# Reading a nanobody interface with a cupin protein

The target, a cupin domain-containing protein from Actinomycetes: MTIVVEFPPGDPGTPPHRHPGPAFGYVLEGEMVFELEGEPPRVLRAGDVFWEPGGDVIHYQDGNHRDDVPVKYTVTMFCDPDKPMLTLVEEDELARRASRRVPA

The starting nanobody (VHH): EVQLQESGGGLVQAGGSLRLSCAASGRTLSIFVMGWFRQAPGKEREFVAEIYLSIPVTYYADSVKGRFTISRDNAKNTVYLQMNSLKPEDTAVYYCAAAGKDEGGYRYWGQGTQVTVSS

Modelled complex:
Amino acid sequence: MTIVVEFPPGDPGTPPHRHPGPAFGYVLEGEMVFELEGEPPRVLRAGDVFWEPGGDVIHYQDGNHRDDVPVKYTVTMFCDPDKPMLTLVEEDELARRASRRVPA
Amino acid sequence: EVQLQESGGGLVQAGGSLRLSCAASGRTLSIFVMGWFRQAPGKEREFVAEIYLSIPVTYYADSVKGRFTISRDNAKNTVYLQMNSLKPEDTAVYYCAAAGKDEGGYRYWGQGTQVTVSS
């Protein structure tokens, strides 16, 4: 299934979360901060793509890099349609997983 | 147990609007997300929209983005689907669904409400 996500200027995006399956994204407008556990954060711009495996991998950042324009991107998820697209990661698990993050 | 009841379906002309409601009752404290799905005759059920109850996140199927809005009433266990600029292709039975933590998916489903969009 494919969804369209939009965050207004300055919006930090979704709190740290997981997806039930693989996802492919394409940035339509603006700039997105993209961070997966185990990789440094990156700034993605219109025309850039991203991939995330889902499952156990924590998606830390997906928010708007800019404070002056919105960001807009598509996400195509390869998962059971009867599953919610995300689940939040609890604070105690985030603390246990923090050393796996890679600084920019 | 969680019970879900949809209402607000009906017949409307193309270009019109309808507002669906889904009232949740029972053990609702474990629910973290609620959503709308739809099924047209002879087609598989498809995702329409979902709203997360503890964070300000909503998602929409590409086919309805910009026309439909999912929302909830903080004072009630009720979720809404505002459907604007309706098209004949939106004709379907609309289902409300809910998922609880650690349950692996949308486990609770309403009986459905018919939406018919005439041309």
């Amino acid at each position: 299934m494919t969804i369209v996500v939009e965050f207004p200027p300055g919006d930090p995006g979704t709190p740290p979360h997981r997806h039930p399956g693989p996802a492919f994204g394409y940035v339509l407008e603006g700039e997105m901060v993209f961070e997966l556990e185990g990789e440094p954060p990156r700034v993605l711009r219109a025309g850039d793509v991203f991939w995330e495996p889902g499952g156990d991998v924590i998606h830390y950042q997906d928010g708007n890099h800019r404070d002056d324009v919105p960001v807009k991107y598509t996400v195509t998820m390869f998962c059971d349609p009867d599953k919610p697209m995300l689940t939040l990661v609890e604070e105690d698990e985030l603390a246990r997983r923090a050393s796996r993050r890679v600084p920019a | 147990e969680v019970q879900l009841q949809e209402s607000g379906g009906g017949l409307v002309q193309a270009g019109g609007s309808l507002r669906l409601s889904c009232a949740a009752s029972g053990r609702t404290l474990s629910i973290f997300v609620m959503g709308w799905f739809r099924q047209a005759p002879g087609k598989e059920r498809e995702f329409v929209a979902e709203i997360y109850l503890s964070i300000p996140v909503t998602y929409y199927a590409d086919s309805v983005k910009g026309r439909f809005t999912i929302s909830r009433d903080n004072a009630k266990n009720t979720v809404y689907l505002q459907m604007n600029s309706l098209k004949p292709e939106d004709t379907a039975v609309y289902y409300c669904a809910a998922a609880g933590k650690d349950e692996g998916g949308y486990r609770y489903w309403g009986q459905g409400t018919q939406v018919t969009v005439s041309s």

The site combines the target's opening strand (Met1 to Phe7), the loop after it, and a second loop from Asp80 to Leu88. All three nanobody CDRs meet that second loop, while framework residues lie along the strand.

Structures and binding effects here are a model's plausible guesses, not measurements. Each round alters the working design, the best so far. Numbering is sequential along each chain, and residues are the binder's unless marked as the target's.

## CDR2 and its neighbors

In round 1, what follows from Phe32→Leu, Glu50→Asp and Tyr52→Ser? Phe32 rests on target Pro84 and Thr87, Glu50 hydrogen-bonds to the backbone of target Met85, and Tyr52 to that of target Met85 and Leu86.

Predicted affinity falls sharply, and no reliable pose emerges. The shorter side chains probably cannot reach their partners.

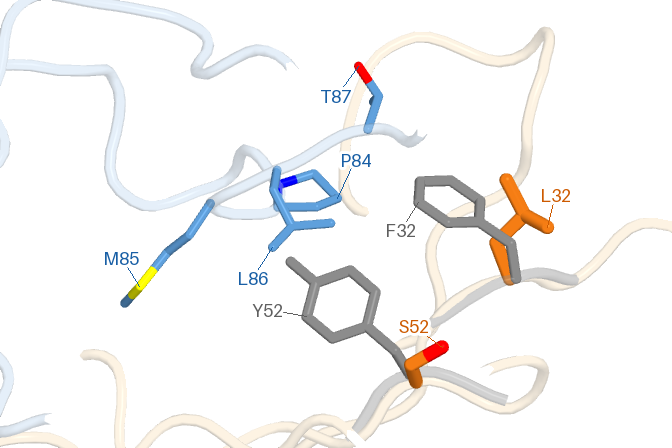
Tyr52→Ser and Phe32→Leu overlaid on the earlier pose, with old side chains gray, new ones orange and target Pro84 to Thr87 blue. Each close-up shows one of several predicted models, with close polar atoms joined by dashes; the discussion ignores those that don't recur across predictions.

Round 2 combines Tyr52→Leu, at that same hydrogen-bonding position, with Ile55→Gly, which lies against target Pro15 and Leu88. How does it rank?

It ranks far lower, with an uncertain placement. Leucine has no hydroxyl and glycine no side chain, so both polar and nonpolar contacts may be lost.

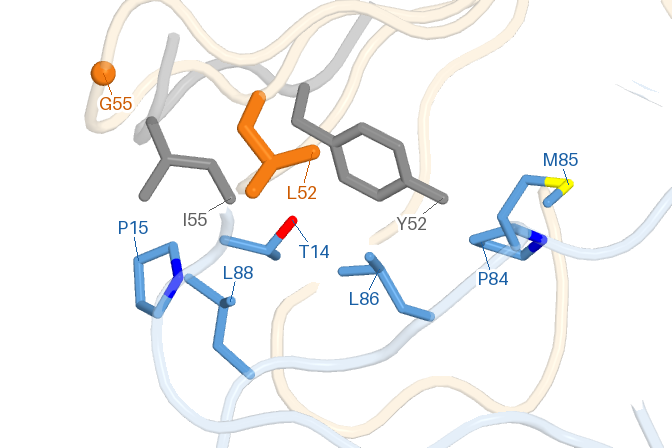
Tyr52→Leu and Ile55→Gly near target Pro15, Met85, Leu86 and Leu88.

What about Val33→Ala, Pro56→Asp and Val57→Leu in round 3? Val33 touches target Pro84, Pro56 has no consistent partner, and Val57 grazes target Thr14 and Leu86.

The set is predicted to be very damaging and yields no dependable complex. Alanine may leave a gap, and losing proline may loosen CDR2.

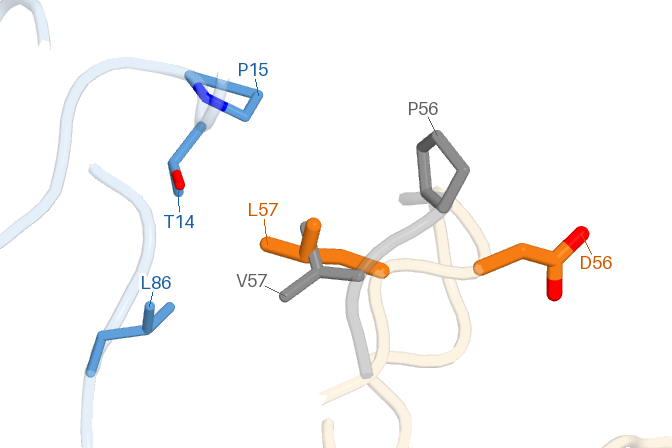
Val57→Leu and Pro56→Asp beside target Thr14, Pro15 and Leu86.

## CDR3 and CDR2 across the two loops

Round 4 makes Ser54→Arg and Tyr106→Phe. Ser54 brushes target Leu88, while Tyr106 covers target Asp82 to Pro84 and shares a backbone hydrogen bond with that aspartate. What happens?

The variant ranks far lower. Without a trustworthy pose, contacts cannot explain why.

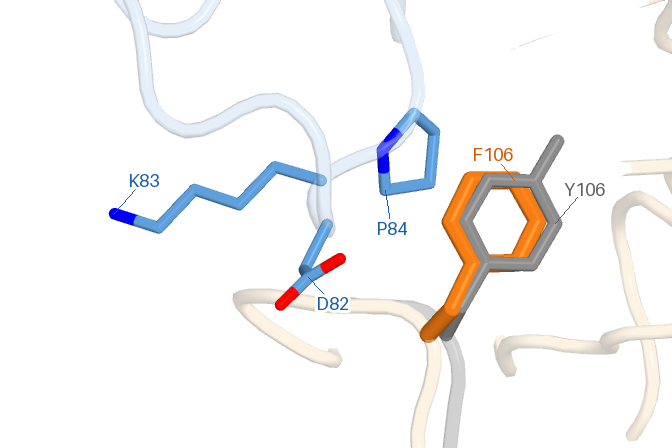
Tyr106→Phe beside target Asp82, Lys83 and Pro84.

How does Tyr106→Phe fare in round 5, alongside Val57→His and Gly104→Glu? Val57 only skims target Thr14 and Leu86, as Gly104 does target Lys83.

Predicted affinity rises greatly, and all three replacements enter the working design. His57 settles against target Phe7, Asp11 and Gly13, hydrogen-bonding to the aspartate. Tyr59 trades contact with target Val5 for a hydrogen bond to target Thr14, and Lys101 loses its salt bridge to target Glu90.

Glu104 and Phe106 keep their predecessors' contacts, making His57 the likeliest contributor, though it is not tested alone. Since phenylalanine fits here, Arg54 becomes the main suspect in round 4.

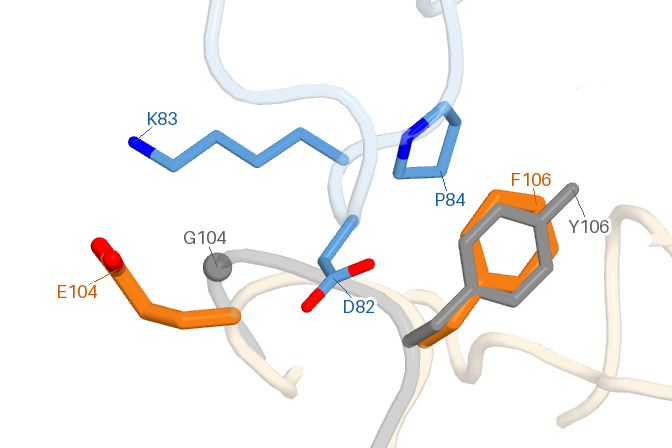
Tyr106→Phe and Gly104→Glu with target Asp82, Lys83 and Pro84.

Ile55 meets target Pro15 and Leu88, while Tyr59 touches target Ile3, Met85 and Leu86 and bonds to target Thr14. What do Ile55→Ser and Tyr59→Val do in round 6?

They are predicted to be severely damaging, leaving the pose unresolved. Smaller residues probably cannot span the two target loops.

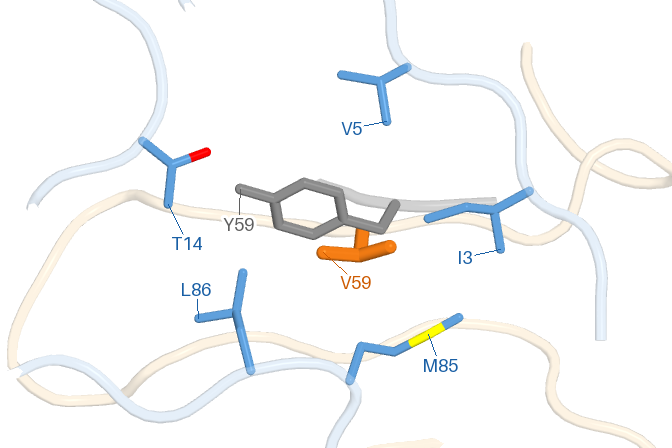
Tyr59→Val among target Ile3, Val5, Thr14, Met85 and Leu86.

Round 7 brings Ile55→Leu, by target Pro15 and Leu88, and Ala99→Trp, where alanine touches target Pro84. Which way does the ranking move?

The design ranks far lower and finds no convincing pose. Tryptophan may crowd the proline, although leucine's different branching could also matter.

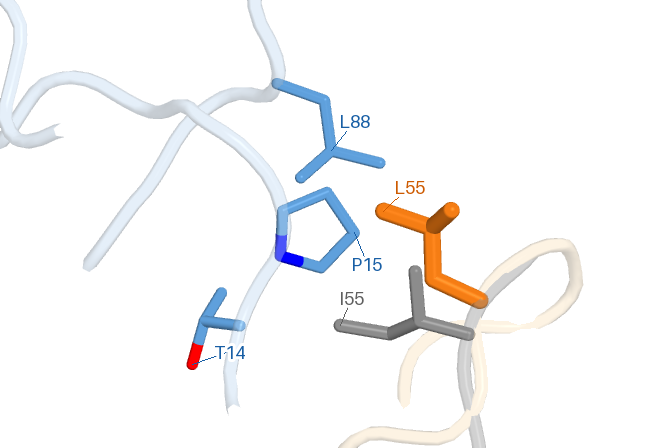
Ile55→Leu overlaid on the earlier pose, near target Thr14, Pro15 and Leu88.

What comes of His57→Leu and Gly105→Arg in round 8? His57 contacts target Phe7, Asp11 and Gly13, whereas Gly105 hardly reaches target Asp82 to Pro84.

Predicted affinity falls steeply. Leu57 touches only target Thr14, and Tyr60 loses its backbone hydrogen bond to target Val4. Arg105 forms a salt bridge with target Asp80 but lies against the like-charged target Lys83. Losing histidine's contacts plausibly outweighs the new bridge.

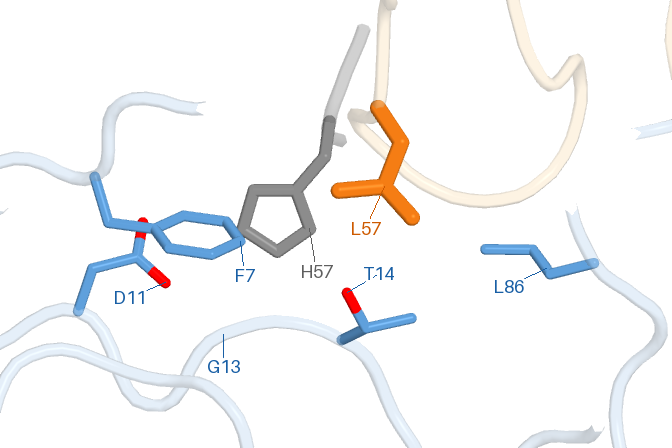
His57→Leu near target Phe7, Asp11, Gly13 and Thr14.

Round 9 applies Tyr52→Trp, at the backbone bonds to target Met85 and Leu86, and Gly105→Asp, in light contact around target Lys83. What is the result?

The pair is predicted to be highly damaging. Asp105 forms a salt bridge with target Lys83, but Trp52 rests on target Leu86 and Leu88 without tyrosine's hydrogen bonds. Phe32 and Ile55 also lose contacts, suggesting that the larger ring disturbs the fit.

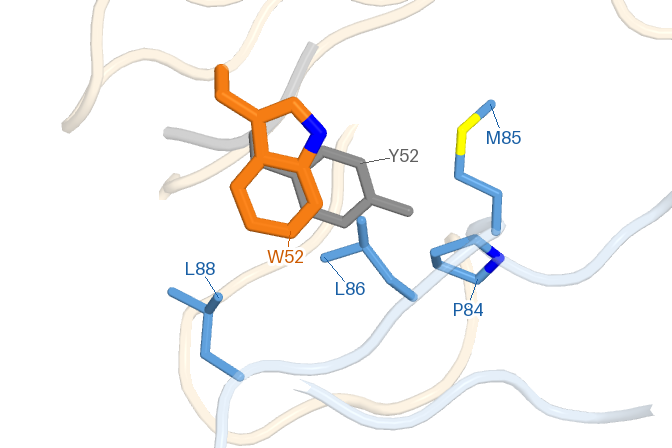
Tyr52→Trp beside target Pro84, Met85, Leu86 and Leu88.

## CDR1 and the other contacts around target Pro84

Phe32 sits on target Pro84 and Thr87, and Gly105 skims target Asp82 to Pro84. How do Phe32→Tyr and Gly105→Arg fare in round 10?

They are predicted to be advantageous, and both join the working design. Tyr32 only brushes the loop, and Ala99 eases off target Pro84. Arg105 again bridges to target Asp80 and lies against target Lys83, now with His57 present. That bridge may explain the gain, but neither replacement is isolated.

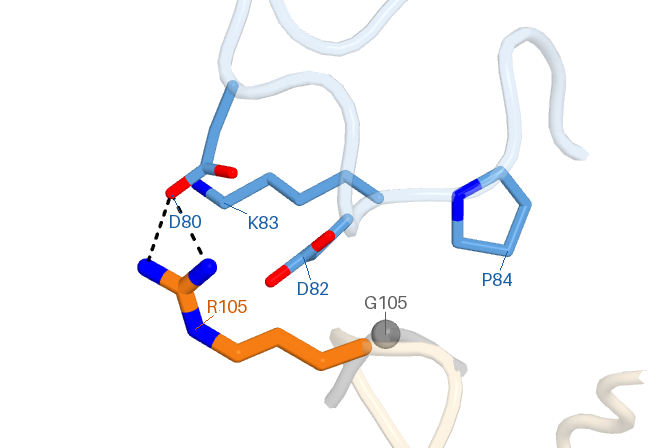
Gly105→Arg with target Asp80, Asp82, Lys83 and Pro84.

In round 11, what do Tyr52→Val and Tyr59→Ile bring? Both tyrosines press on target Met85 and Leu86, the first bonding to their backbone and the second to target Thr14.

Predicted affinity falls a long way, with no settled pose. These aliphatic side chains presumably replace neither the rings' reach nor their hydrogen bonds.

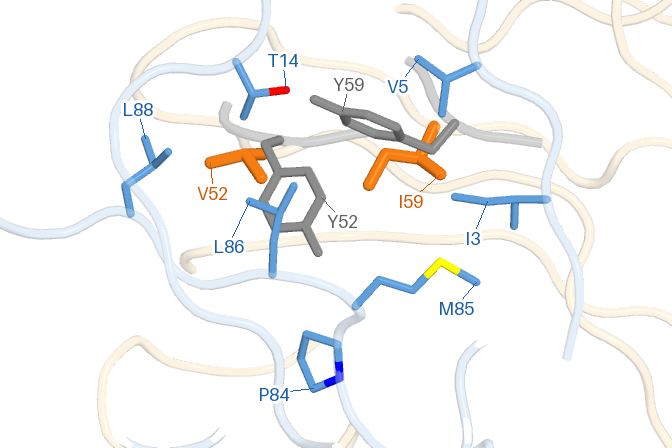
Tyr59→Ile and Tyr52→Val around target Thr14, Met85 and Leu86.

Round 12 pairs Tyr32→Phe with Glu50→Ser. Tyr32 grazes target Pro84, Leu86 and Thr87, while Glu50 bonds to the backbone of target Met85. Where does this rank?

It ranks far lower and cannot be placed reliably. Earlier working designs carry Phe32, so suspicion falls on serine, probably too short to reach the backbone, like aspartate in round 1.

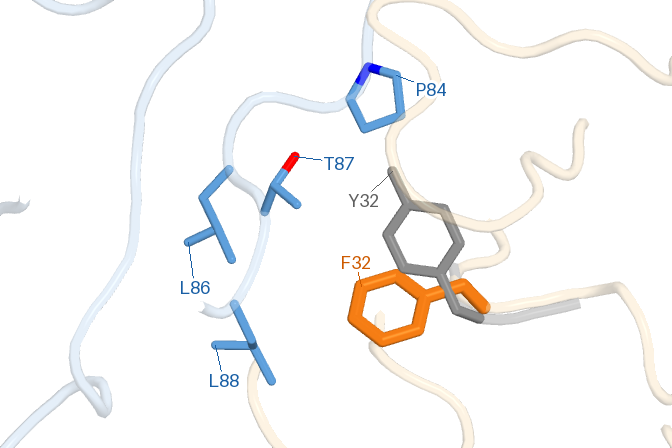
Tyr32→Phe overlaid on the earlier pose, near target Pro84, Leu86 and Thr87.

What do Tyr32→His and Ser54→Trp do in round 13, at light contacts with target Thr87 and Leu88 respectively?

They are predicted to be strongly damaging. Neither newcomer finds a lasting partner, while packing is lost between Tyr52 and target Met85, and between His57 and target Asp11. Bulk at position 54 may shift CDR2, which would also fit round 4.

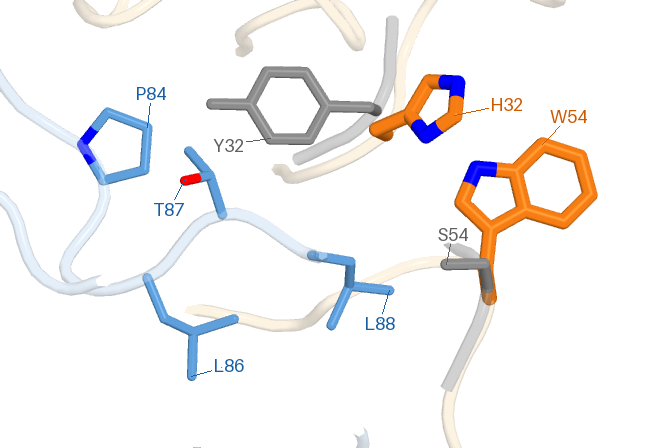
Tyr32→His and Ser54→Trp near target Pro84, Leu86, Thr87 and Leu88.

Round 14 makes Tyr32→Glu, at the fringe of target Pro84 and Thr87, and Tyr52→Glu, at the bonds to target Met85 and Leu86. How does the prediction respond?

Predicted affinity falls heavily. Glu32 has no regular contact, and Glu52 touches target Leu86 without the backbone bonds. A likely reason is that a carboxylate, unlike a hydroxyl, cannot donate a hydrogen bond and is costly to bury.

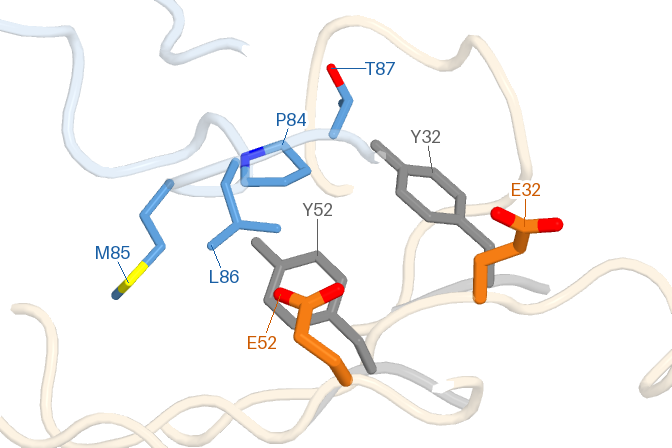
Tyr52→Glu and Tyr32→Glu along target Pro84 to Thr87.

What follows Tyr32→Phe, Ile55→Val and Arg105→Val in round 15? Tyr32 brushes target Thr87, Ile55 rests on target Pro15, and Arg105 pairs with target Asp80.

The trio ranks far lower. Phe32, Val55 and Val105 touch target Thr87, Pro15 and Lys83 respectively. However, the salt bridge disappears, as does His57's packing against target Asp11, and both losses may contribute.

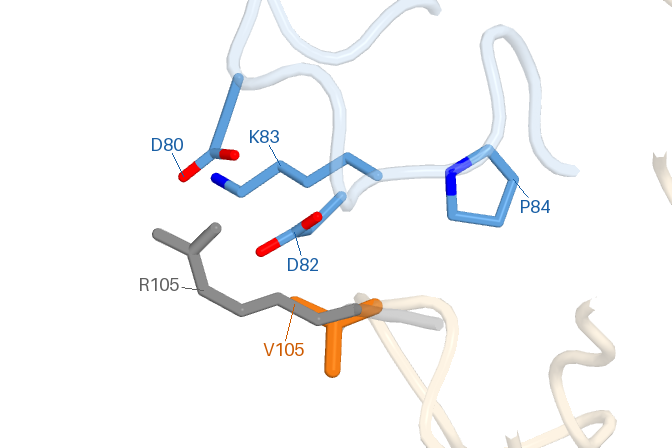
Arg105→Val beside target Asp80, Asp82, Lys83 and Pro84.

## Around target Asp11 and Asp82

Round 16 tries Tyr52→Leu and His57→Lys, where tyrosine bonds to target Met85 and Leu86 and histidine to target Asp11. What is the effect?

Predicted affinity falls, though less steeply than in the other losses so far. Leu52 touches target Leu86 and Leu88 without hydrogen bonds. Lys57 makes a salt bridge with target Asp11 and bonds to the backbone of target Gly13, perhaps partly compensating.

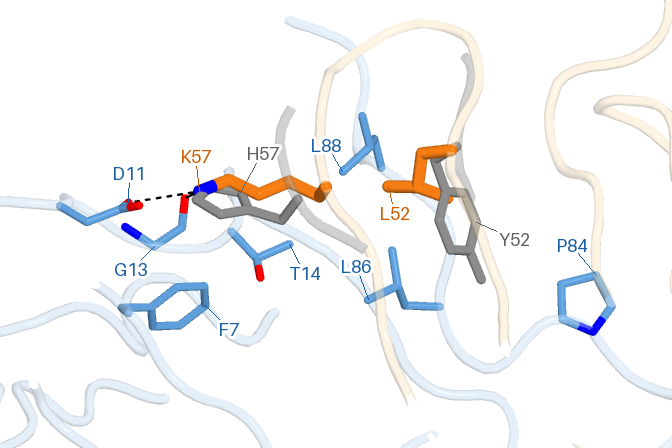
His57→Lys and Tyr52→Leu with target Asp11, Gly13, Leu86 and Leu88.

How do Ile55→Asp, Arg105→His and Phe106→Glu fare in round 17? The outgoing residues contact target Pro15, target Asp80 and Lys83, and target Asp82 to Pro84, respectively.

Together they are predicted to be very damaging. Asp55 still meets target Pro15, but His105 only grazes target Lys83, and Glu106 sits near the negative target Asp82. Repulsion may unseat the loop, since Arg45 loses its salt bridge to that aspartate and Glu50 its bond to target Met85.

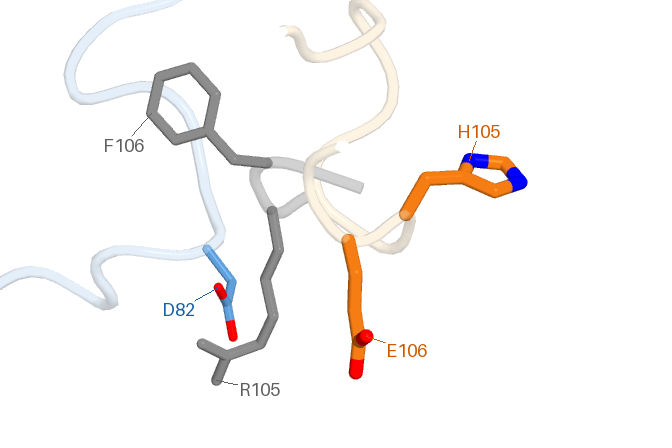
Arg105→His and Phe106→Glu near target Asp82, with the old binder overlaid on the new pose.

In round 18, Ala99 lightly touches target Pro84 and Phe106 covers target Asp82 to Pro84. What do Ala99→Leu and Phe106→Met produce?

This variant ranks far lower, with no credible pose. Leucine may overfill the space, as suspected for tryptophan, and methionine may fit less well than a flat ring.

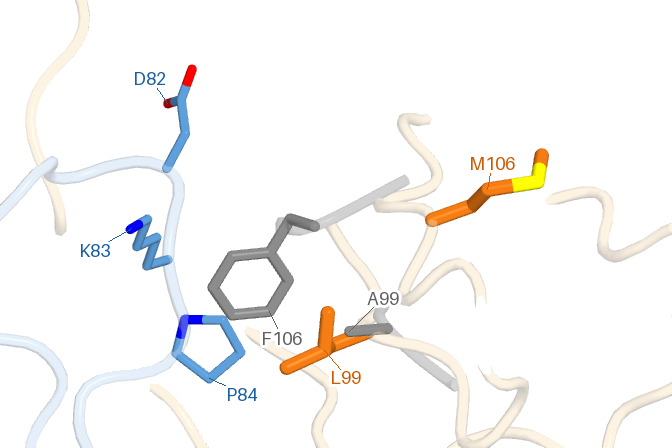
Phe106→Met and Ala99→Leu overlaid on the earlier pose, beside target Asp82, Lys83 and Pro84.

## The whole interface

The best design comes from round 10 and ranks far higher than the start, carrying Phe32→Tyr, Val57→His, Gly104→Glu, Gly105→Arg and Tyr106→Phe.

Its sequence: EVQLQESGGGLVQAGGSLRLSCAASGRTLSIYVMGWFRQAPGKEREFVAEIYLSIPHTYYADSVKGRFTISRDNAKNTVYLQMNSLKPEDTAVYYCAAAGKDEERFRYWGQGTQVTVSS

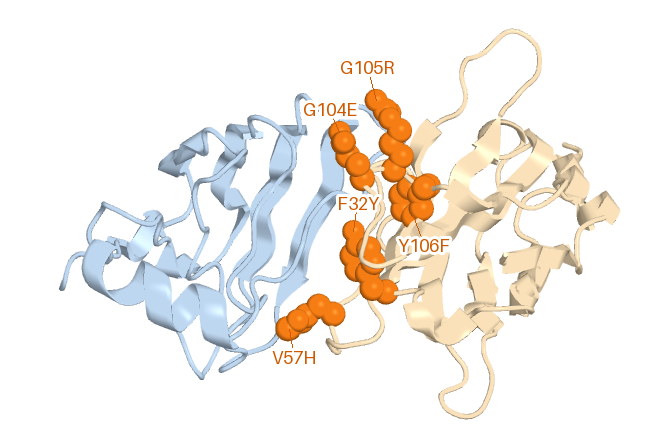
The final complex, with the target pale blue, the binder pale orange and side chains that differ from the start as orange spheres.

Because replacements always come in groups, preferences at single positions are inferences. The predictions favor holding the backbone of target Met85 and Leu86 with Glu50 and Tyr52. At the neighboring loop they favor nonpolar Ile55 on target Pro15, Tyr59 bonding to target Thr14, and a polar partner for target Asp11, such as His57. Around target Asp80 to Pro84, they favor the positive Arg45 and Arg105 and an aromatic ring at 106.

They disfavor shortening binder positions 50, 55 or 59, replacing Tyr52, adding bulk at 54 or 99, and placing an acid at 106. A new salt bridge does not appear to repay the loss of the hydrogen bonds at 52 or 57.